How do you grip a protein surface where acidic and basic side chains stand close to small, flat patches of alanine and glycine? A binder has to find partners for the charges it covers while fitting against residues that offer little more than backbone. That is the problem posed by this site on a bacterial helix-turn-helix protein.

Target sequence: MNNDLEILGDNIRIERAKRKLTQEQLAEMCGSMSGQHLGKIEKGEIDIRTTTLFAILRALDCDLKDLIDLRGEKNGKS

Starting antibody Fv: VH: QITLKESGPTLVKPTQTLTLTCTVSGFSLTKHSVHWIRQPPGKALEWLGVIYKEGDTNYNAAFMSRLTITKDNSKNQVVLTMNNMDPVDTATYYCARLGSRIAGFVYWGQGTLVTVSS VL: DIQMTQSPSSLSASVGDRVTITCKASQDIYTLLAWYQQKPGKAPKLLIYDASKRATGVPDRFSGSGYGTDFTFTISSLQPEDIATYFCQQNFENPYTFGQGTKLEIK

Computed backbone of the complex, before any changes:
Amino acid sequence: MNNDLEILGDNIRIERAKRKLTQEQLAEMCGSMSGQHLGKIEKGEIDIRTTTLFAILRALDCDLKDLIDLRGEKNGKS
Amino acid sequence: QITLKESGPTLVKPTQTLTLTCTVSGFSLTKHSVHWIRQPPGKALEWLGVIYKEGDTNYNAAFMSRLTITKDNSKNQVVLTMNNMDPVDTATYYCARLGSRIAGFVYWGQGTLVTVSS
Amino acid sequence: DIQMTQSPSSLSASVGDRVTITCKASQDIYTLLAWYQQKPGKAPKLLIYDASKRATGVPDRFSGSGYGTDFTFTISSLQPEDIATYFCQQNFENPYTFGQGTKLEIK
């Protein structure tokens, strides 16, 4: 079931847009990632490696909790 | 100085395959993506697709069944291939690149008008 | 796909006038919107990116604003050389999509 991946992807997309980054620009900041790959991640189409997730967190300069809340607890984003 | 230039046929018959070449200068295809965008006469621009620095592609779903974008990094060339051309595909075809740190197409080729008619 | 709707389709104004063009996105694109100028027979020229930032060498009379779905492009004092068609474009996600354009004429 890909619901968690879709939530993660949507939040990556939102945090990227808040930082005024195109998909191509965020992928460039993550190193060897292509814009196509990032686009699939944002759509929840890829079960990403933990190291890929870390690269995204570092590029966005955000915490994991900003991208996903698996226990139903939410911190609203403003 | 960064430049892009489209070259290829200007007249294509219906059902034929269009092949256009974008020759780039002043930057490396191993470091920058190149996009293809077209404009039918008097109409809006249509984004066709991109080839990323890594060689992966992303296509507009409206065209993806007949569109292929490839490149040769050493020749500084990006190639658009579009099958089964139709008169509605008559347009000026551009290759373009985003600006560094700019969310917008800063660099455009001059464009090439491709007419599809019998 | 994200639809970009421009208003008006055409506009006639006098030199010195303030010109305003609007663009509406079918979903939230935050500030990932660009404005282009295109003169007949030429490639588009980027004027504004990130909704409000002027590209290098673009005169101060060109400005943009907006966030979310509603965006405005303004020419504060129209000049004769500003005769062109103007387009908005979202680059929030692929496929990138363009507004249908606003043809600006000097009367």

Numbering runs sequentially along each chain. Binder residues are marked VH or VL, and the others belong to the target. All structures and binding effects here are computed estimates that only experiments could confirm. Each candidate is compared with the parent, meaning the best design so far.

## Candidate 1: VL D50P

VL Asp50, in CDR-L2, lies against target Lys20. Proline is predicted to be harmful, and no reliable pose emerges. It may cost a favorable charge pairing, distort the loop, or both.

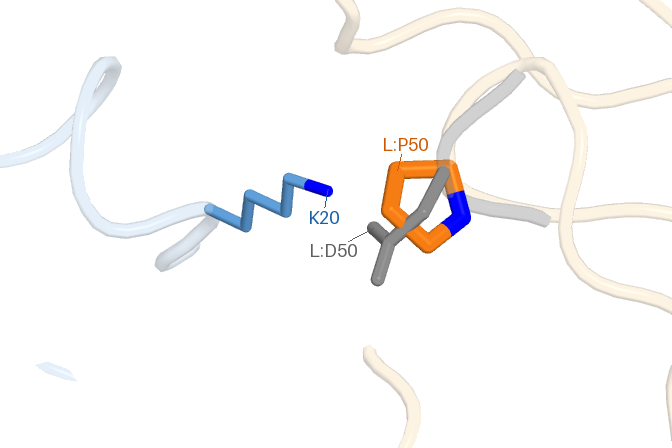
VL D50P overlaid on the parent's pose near target Lys20, with the old side chain gray, the new one orange and the target blue. Throughout, dashed lines are the polar contacts of just the one model drawn; some don't hold up in repeat predictions, and the text doesn't count them.

## Candidate 2: VL L32F

In CDR-L1, VL Leu32 nestles among target Ala17, Lys20 and Leu21. The prediction for phenylalanine is harmful. The complex cannot be placed with confidence, but a rigid ring may be too large for this spot.

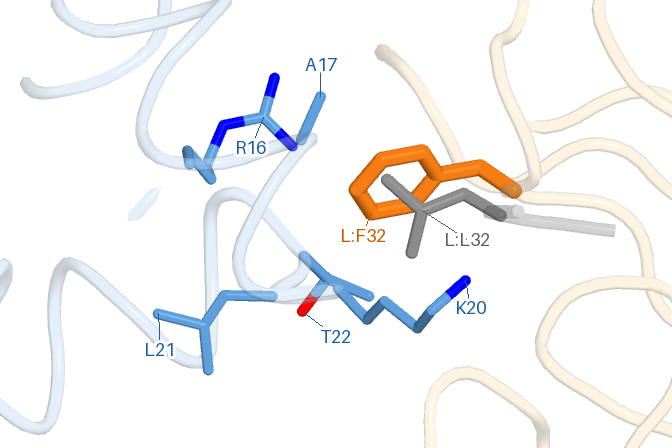
VL L32F with target Ala17, Lys20 and Leu21.

## Candidate 3: VL N94Y

VL Asn94, in CDR-L3, only grazes target Gln23. Enlarging it to tyrosine is predicted to be harmful and leaves the pose uncertain. Light contact need not mean there is room to grow.

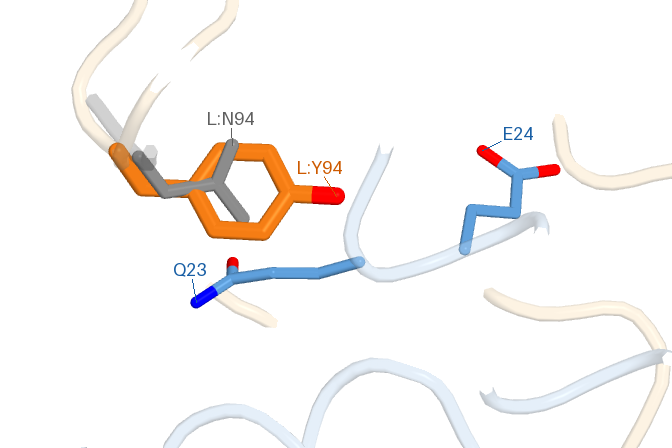
VL N94Y on the parent's pose, beside target Gln23 and Glu24.

## Candidate 4: VL N91S and F92D

VL Asn91 rests on target Thr22, while VL Phe92 covers Arg13 and Ala17 and hydrogen-bonds to Arg16 through its backbone. Together the substitutions are predicted to be harmful. There is no dependable pose; lost packing is a plausible cause, but neither change can be singled out.

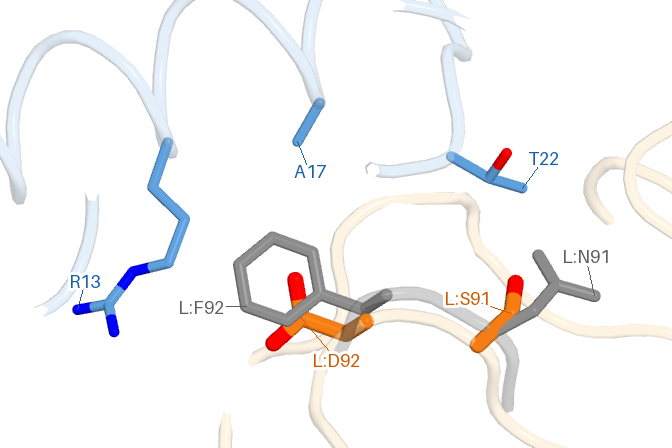
VL N91S and F92D on the parent's pose, with target Arg13, Ala17 and Thr22.

## Candidate 5: VH K53Y

VH Lys53, in CDR-H2, brushes target Glu28 and Gly31. Tyrosine is predicted to be helpful, and this candidate becomes the parent. The ring lightly touches the same residues plus Ala27, Ser32 and Met33, so broader coverage may be worth more than a loosely placed positive charge.

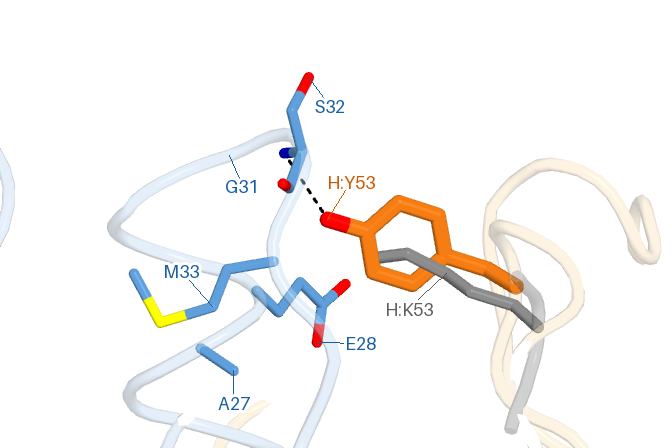
VH K53Y with target Ala27, Glu28, Gly31, Ser32 and Met33.

## Candidate 6: VH E54N

VH Glu54 leans on target Ser34 and hydrogen-bonds to its backbone. The model predicts asparagine to be very harmful and finds no trustworthy pose. A shorter, neutral side chain may be unable to maintain that bond.

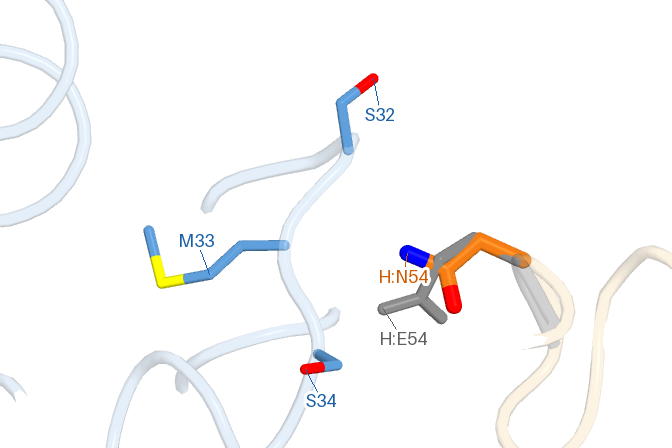
VH E54N on the parent's pose, near target Ser32, Met33 and Ser34.

## Candidate 7: VH V50H and G99T

VH Val50 just reaches target Glu24, and VH Gly99, in CDR-H3, just reaches Gln25. This pair is predicted to be strongly harmful. Both substitutions add bulk, which suggests crowding, though without a reliable pose or separate tests the cause stays open.

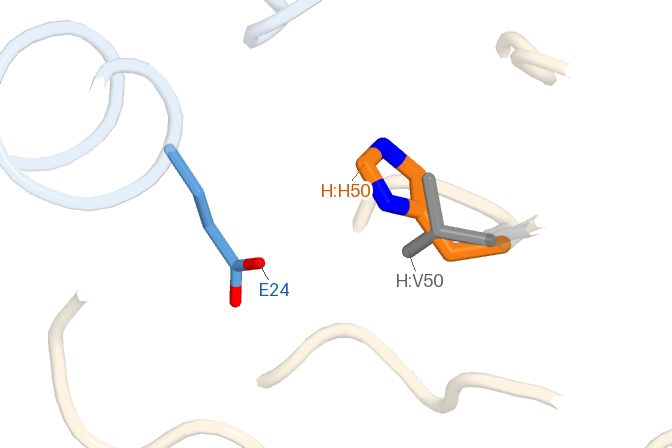
VH V50H on the parent's pose, beside target Glu24.

## Candidate 8: VH Y52L

VH Tyr52 spans target Glu24, Ser34, Gly35 and Gln36, with a hydrogen bond to the Gln36 backbone. Leucine is predicted to be helpful and is carried forward.

It keeps only the Glu24 contact, but VH Ser33 gains side-chain and backbone hydrogen bonds to Glu28. VH His35 trades its hydrogen bond to Glu24 for packing, and target Ser34 loses its packing with VH Glu54 and its bond to VH Asp56. Removing the ring probably lets VH settle better against the acidic helix.

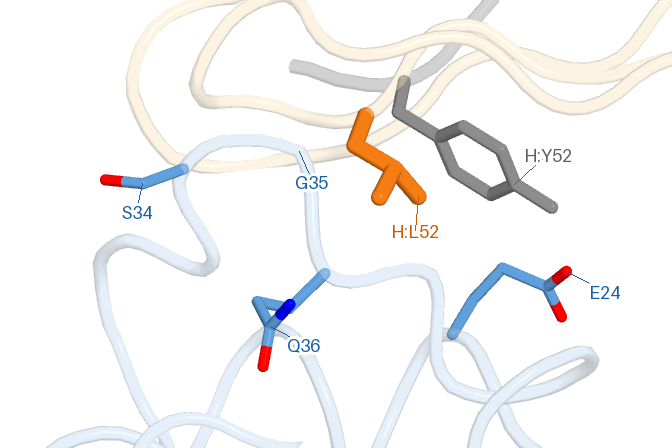
VH Y52L with target Glu24, Ser34, Gly35 and Gln36.

## Candidate 9: VH R101D

VH Arg101, in CDR-H3, makes glancing contact with target Gln25. Reversing its charge is predicted to be harmful. Aspartate finds no steady partner, the pose shifts, and VL Thr31 loses a hydrogen bond to Lys20. Repulsion from the target's glutamates could contribute.

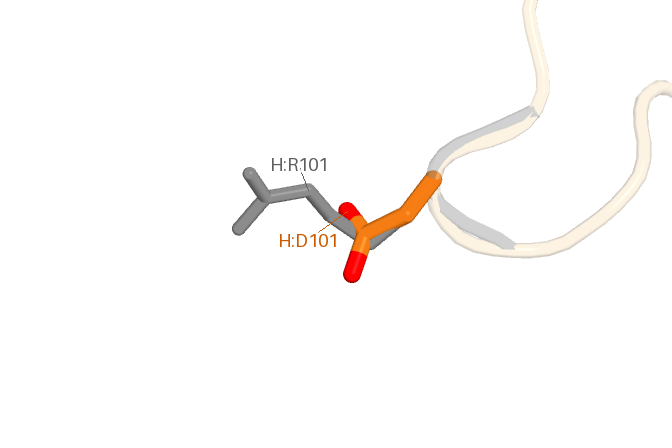
VH R101D, with the parent overlaid on the new pose and no target residue close enough to draw.

## Candidate 10: VH Y53L

In the current parent, VH Tyr53 sits against target Glu28 and Gly31 and hydrogen-bonds to the Gly31 backbone. Leucine is predicted to be helpful, so it stays. It retains the Glu28 contact, while VH Glu54 gains packing against Ser32. The smaller residue may let its neighbor approach the target loop.

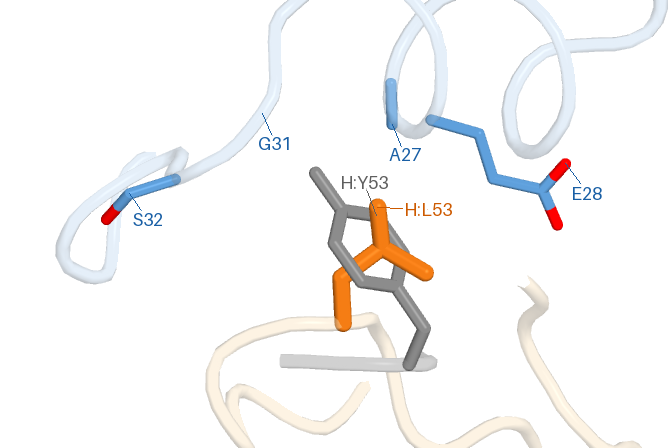
VH Y53L with target Ala27, Glu28, Gly31 and Ser32.

## Candidate 11: VH D56L

VH Asp56 skims target Met33, Ser34 and Gly35. The substitution is predicted to be helpful and joins the parent. Leucine lies against Gly35 and His37, where exposed backbone and a histidine ring likely suit a nonpolar group better than a carboxylate that must shed water.

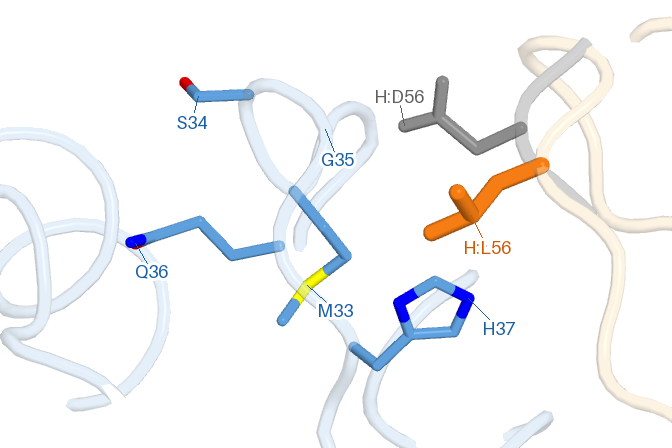
VH D56L with the target loop from Met33 to His37.

## Candidate 12: VH L52Y

VH Leu52 contacts target Glu24, and this candidate restores tyrosine among altered neighbors. The reversion is predicted to be very harmful.

The ring regains Ser34, Gly35 and Gln36, and hydrogen bonds form from VH His35 to Glu24 and from the VH Thr57 backbone to Gln36. However, VH Ser33 loses both bonds to Glu28, and VH Val50 loses its packing against Glu24. That hold on the helix seems to outweigh extra loop contacts.

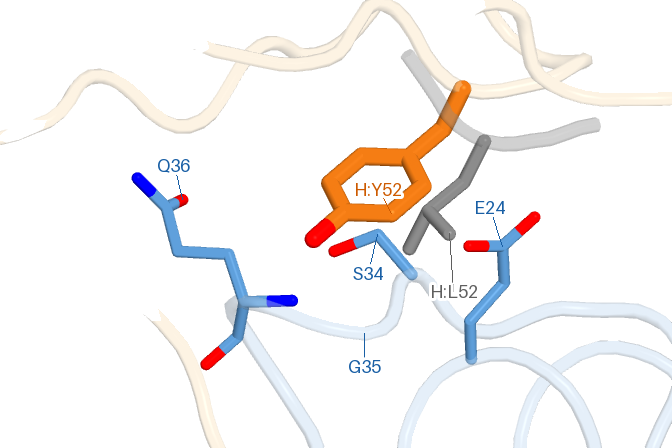
VH L52Y with target Glu24, Ser34, Gly35 and Gln36.

## Candidate 13: VH L52F and VL E93I

VH Leu52 rests against target Glu24, while VL Glu93 lightly touches Arg13 and Gln23. Changing both is predicted to be severely harmful, with no credible pose. A poor fit for rings at VH 52 would agree with the tyrosine results, but losing an acid near Arg13 could also matter.

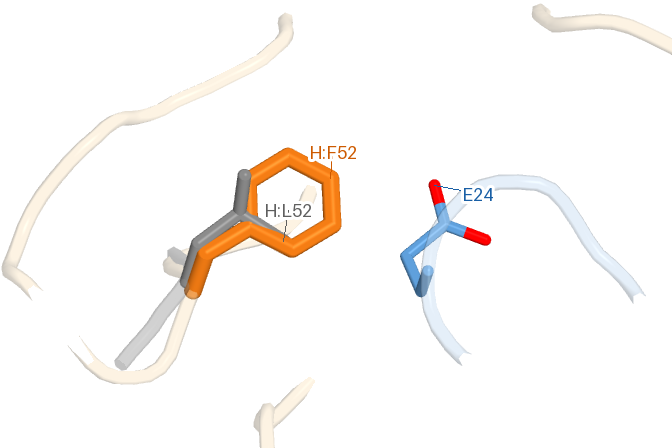
VH L52F on the parent's pose, beside target Glu24.

## Candidate 14: VH L53N and VL F92I

VH Leu53 touches target Glu28, and VL Phe92 still covers Arg13 and Ala17, its backbone bonded to Arg16. The combination is predicted to be helpful, and both substitutions are kept.

VH Asn53 maintains the Glu28 contact. VL Ile92 gives up Ala17 but holds Arg13 and Arg16, and VL Glu93 gains a salt bridge to Arg13. Isoleucine may make room for that pairing, although the benefit cannot be assigned to either substitution alone.

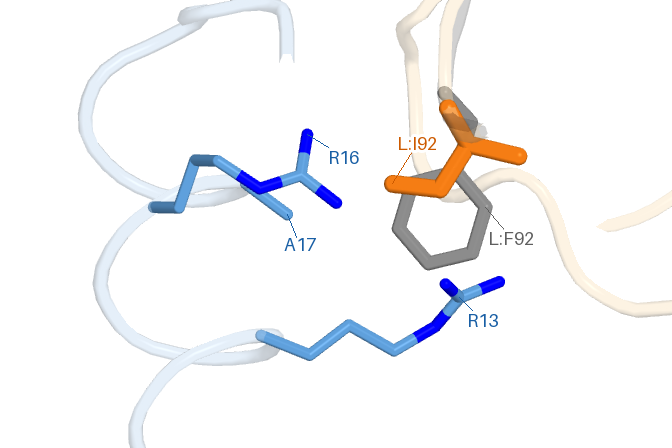
VL F92I with target Arg13, Arg16 and Ala17.

## Candidate 15: VH L56D and VL I92Y

VH Leu56 covers target Gly35 and His37, and VL Ile92 lies along Arg13. These substitutions are predicted to be highly harmful together.

Tyrosine adds a hydrogen bond to Arg13 and reaches Ala17, but aspartate scarcely meets Gly35, and VH Glu54 loses a hydrogen bond to Ser32. Candidate 11 makes the aspartate a reasonable suspect without clearing the tyrosine.

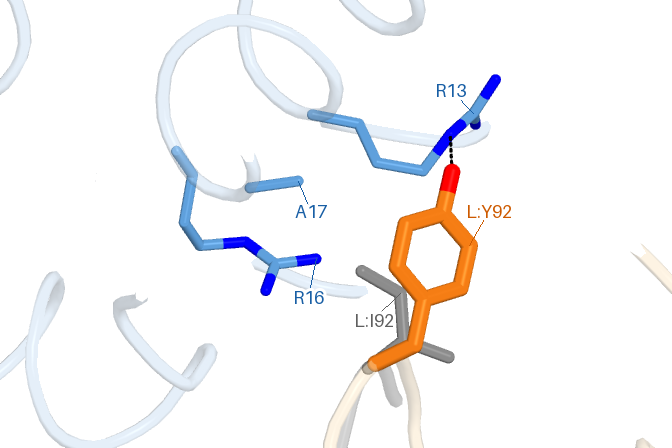
VL I92Y with target Arg13, Arg16 and Ala17.

## Candidate 16: VL I92Q

VL Ile92 meets target Arg13 with its side chain and Arg16 with its backbone. Glutamine is predicted to be very harmful.

Both contacts survive, yet the salt bridge from VL Glu93 to Arg13 disappears. VH Glu54 also loses its bonds to Ser32 and the Met33 backbone while picking up contact with Gly31. A flexible polar residue here may unsettle the wider interface, though its own contacts do not explain how.

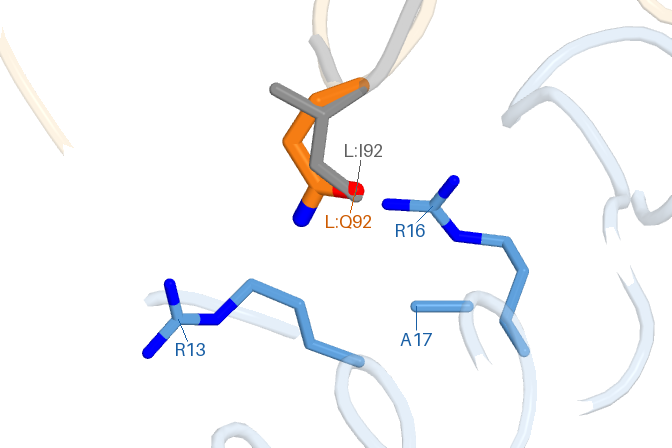
VL I92Q with target Arg13, Arg16 and Ala17.

## The resulting design

Candidate 14 is the best overall. It carries VH Y52L, K53N and D56L plus VL F92I, and is predicted to bind far better than the starting Fv, with a confidently modelled interface.

Final sequences: VH: QITLKESGPTLVKPTQTLTLTCTVSGFSLTKHSVHWIRQPPGKALEWLGVILNEGLTNYNAAFMSRLTITKDNSKNQVVLTMNNMDPVDTATYYCARLGSRIAGFVYWGQGTLVTVSS VL: DIQMTQSPSSLSASVGDRVTITCKASQDIYTLLAWYQQKPGKAPKLLIYDASKRATGVPDRFSGSGYGTDFTFTISSLQPEDIATYFCQQNIENPYTFGQGTKLEIK

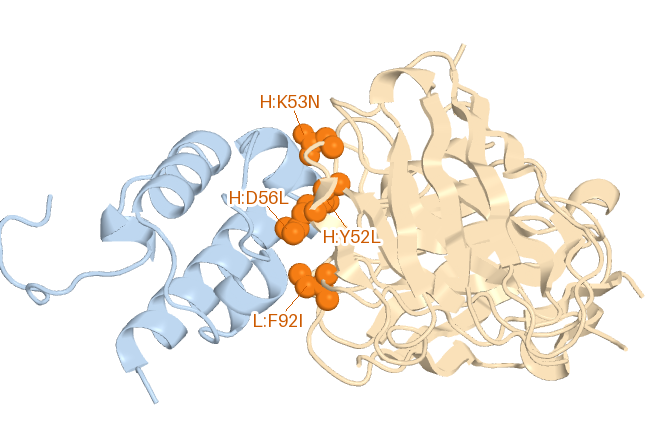
The final complex, with the target pale blue, the binder pale orange and side chains that differ from the start as orange spheres.

## What this target wants

In VH, the predictions favor leucine at 52 against target Glu24, which accompanies hydrogen bonding from VH Ser33 to Glu28, and leucine at 56 over Gly35 and His37. They favor keeping VH Glu54 to bond with the target loop. At VH 53, beside Glu28, leucine improves on tyrosine, which improves on lysine; asparagine also fits, though it is tested only in combination.

In VL, they favor Leu32 against target Ala17, Asp50 beside target Lys20, and a compact nonpolar residue at 92, with VL Glu93 free to pair with target Arg13.

They argue against an aromatic ring at VH 52 or VL 32 and 94, aspartate at VH 56 or 101, proline at VL 50, glutamine at VL 92, and enlarging VH 50 and 99 together. Across this site, they tend to favor side chains that preserve their neighbors' hydrogen bonds and salt bridges, even when a larger residue would touch more of the target.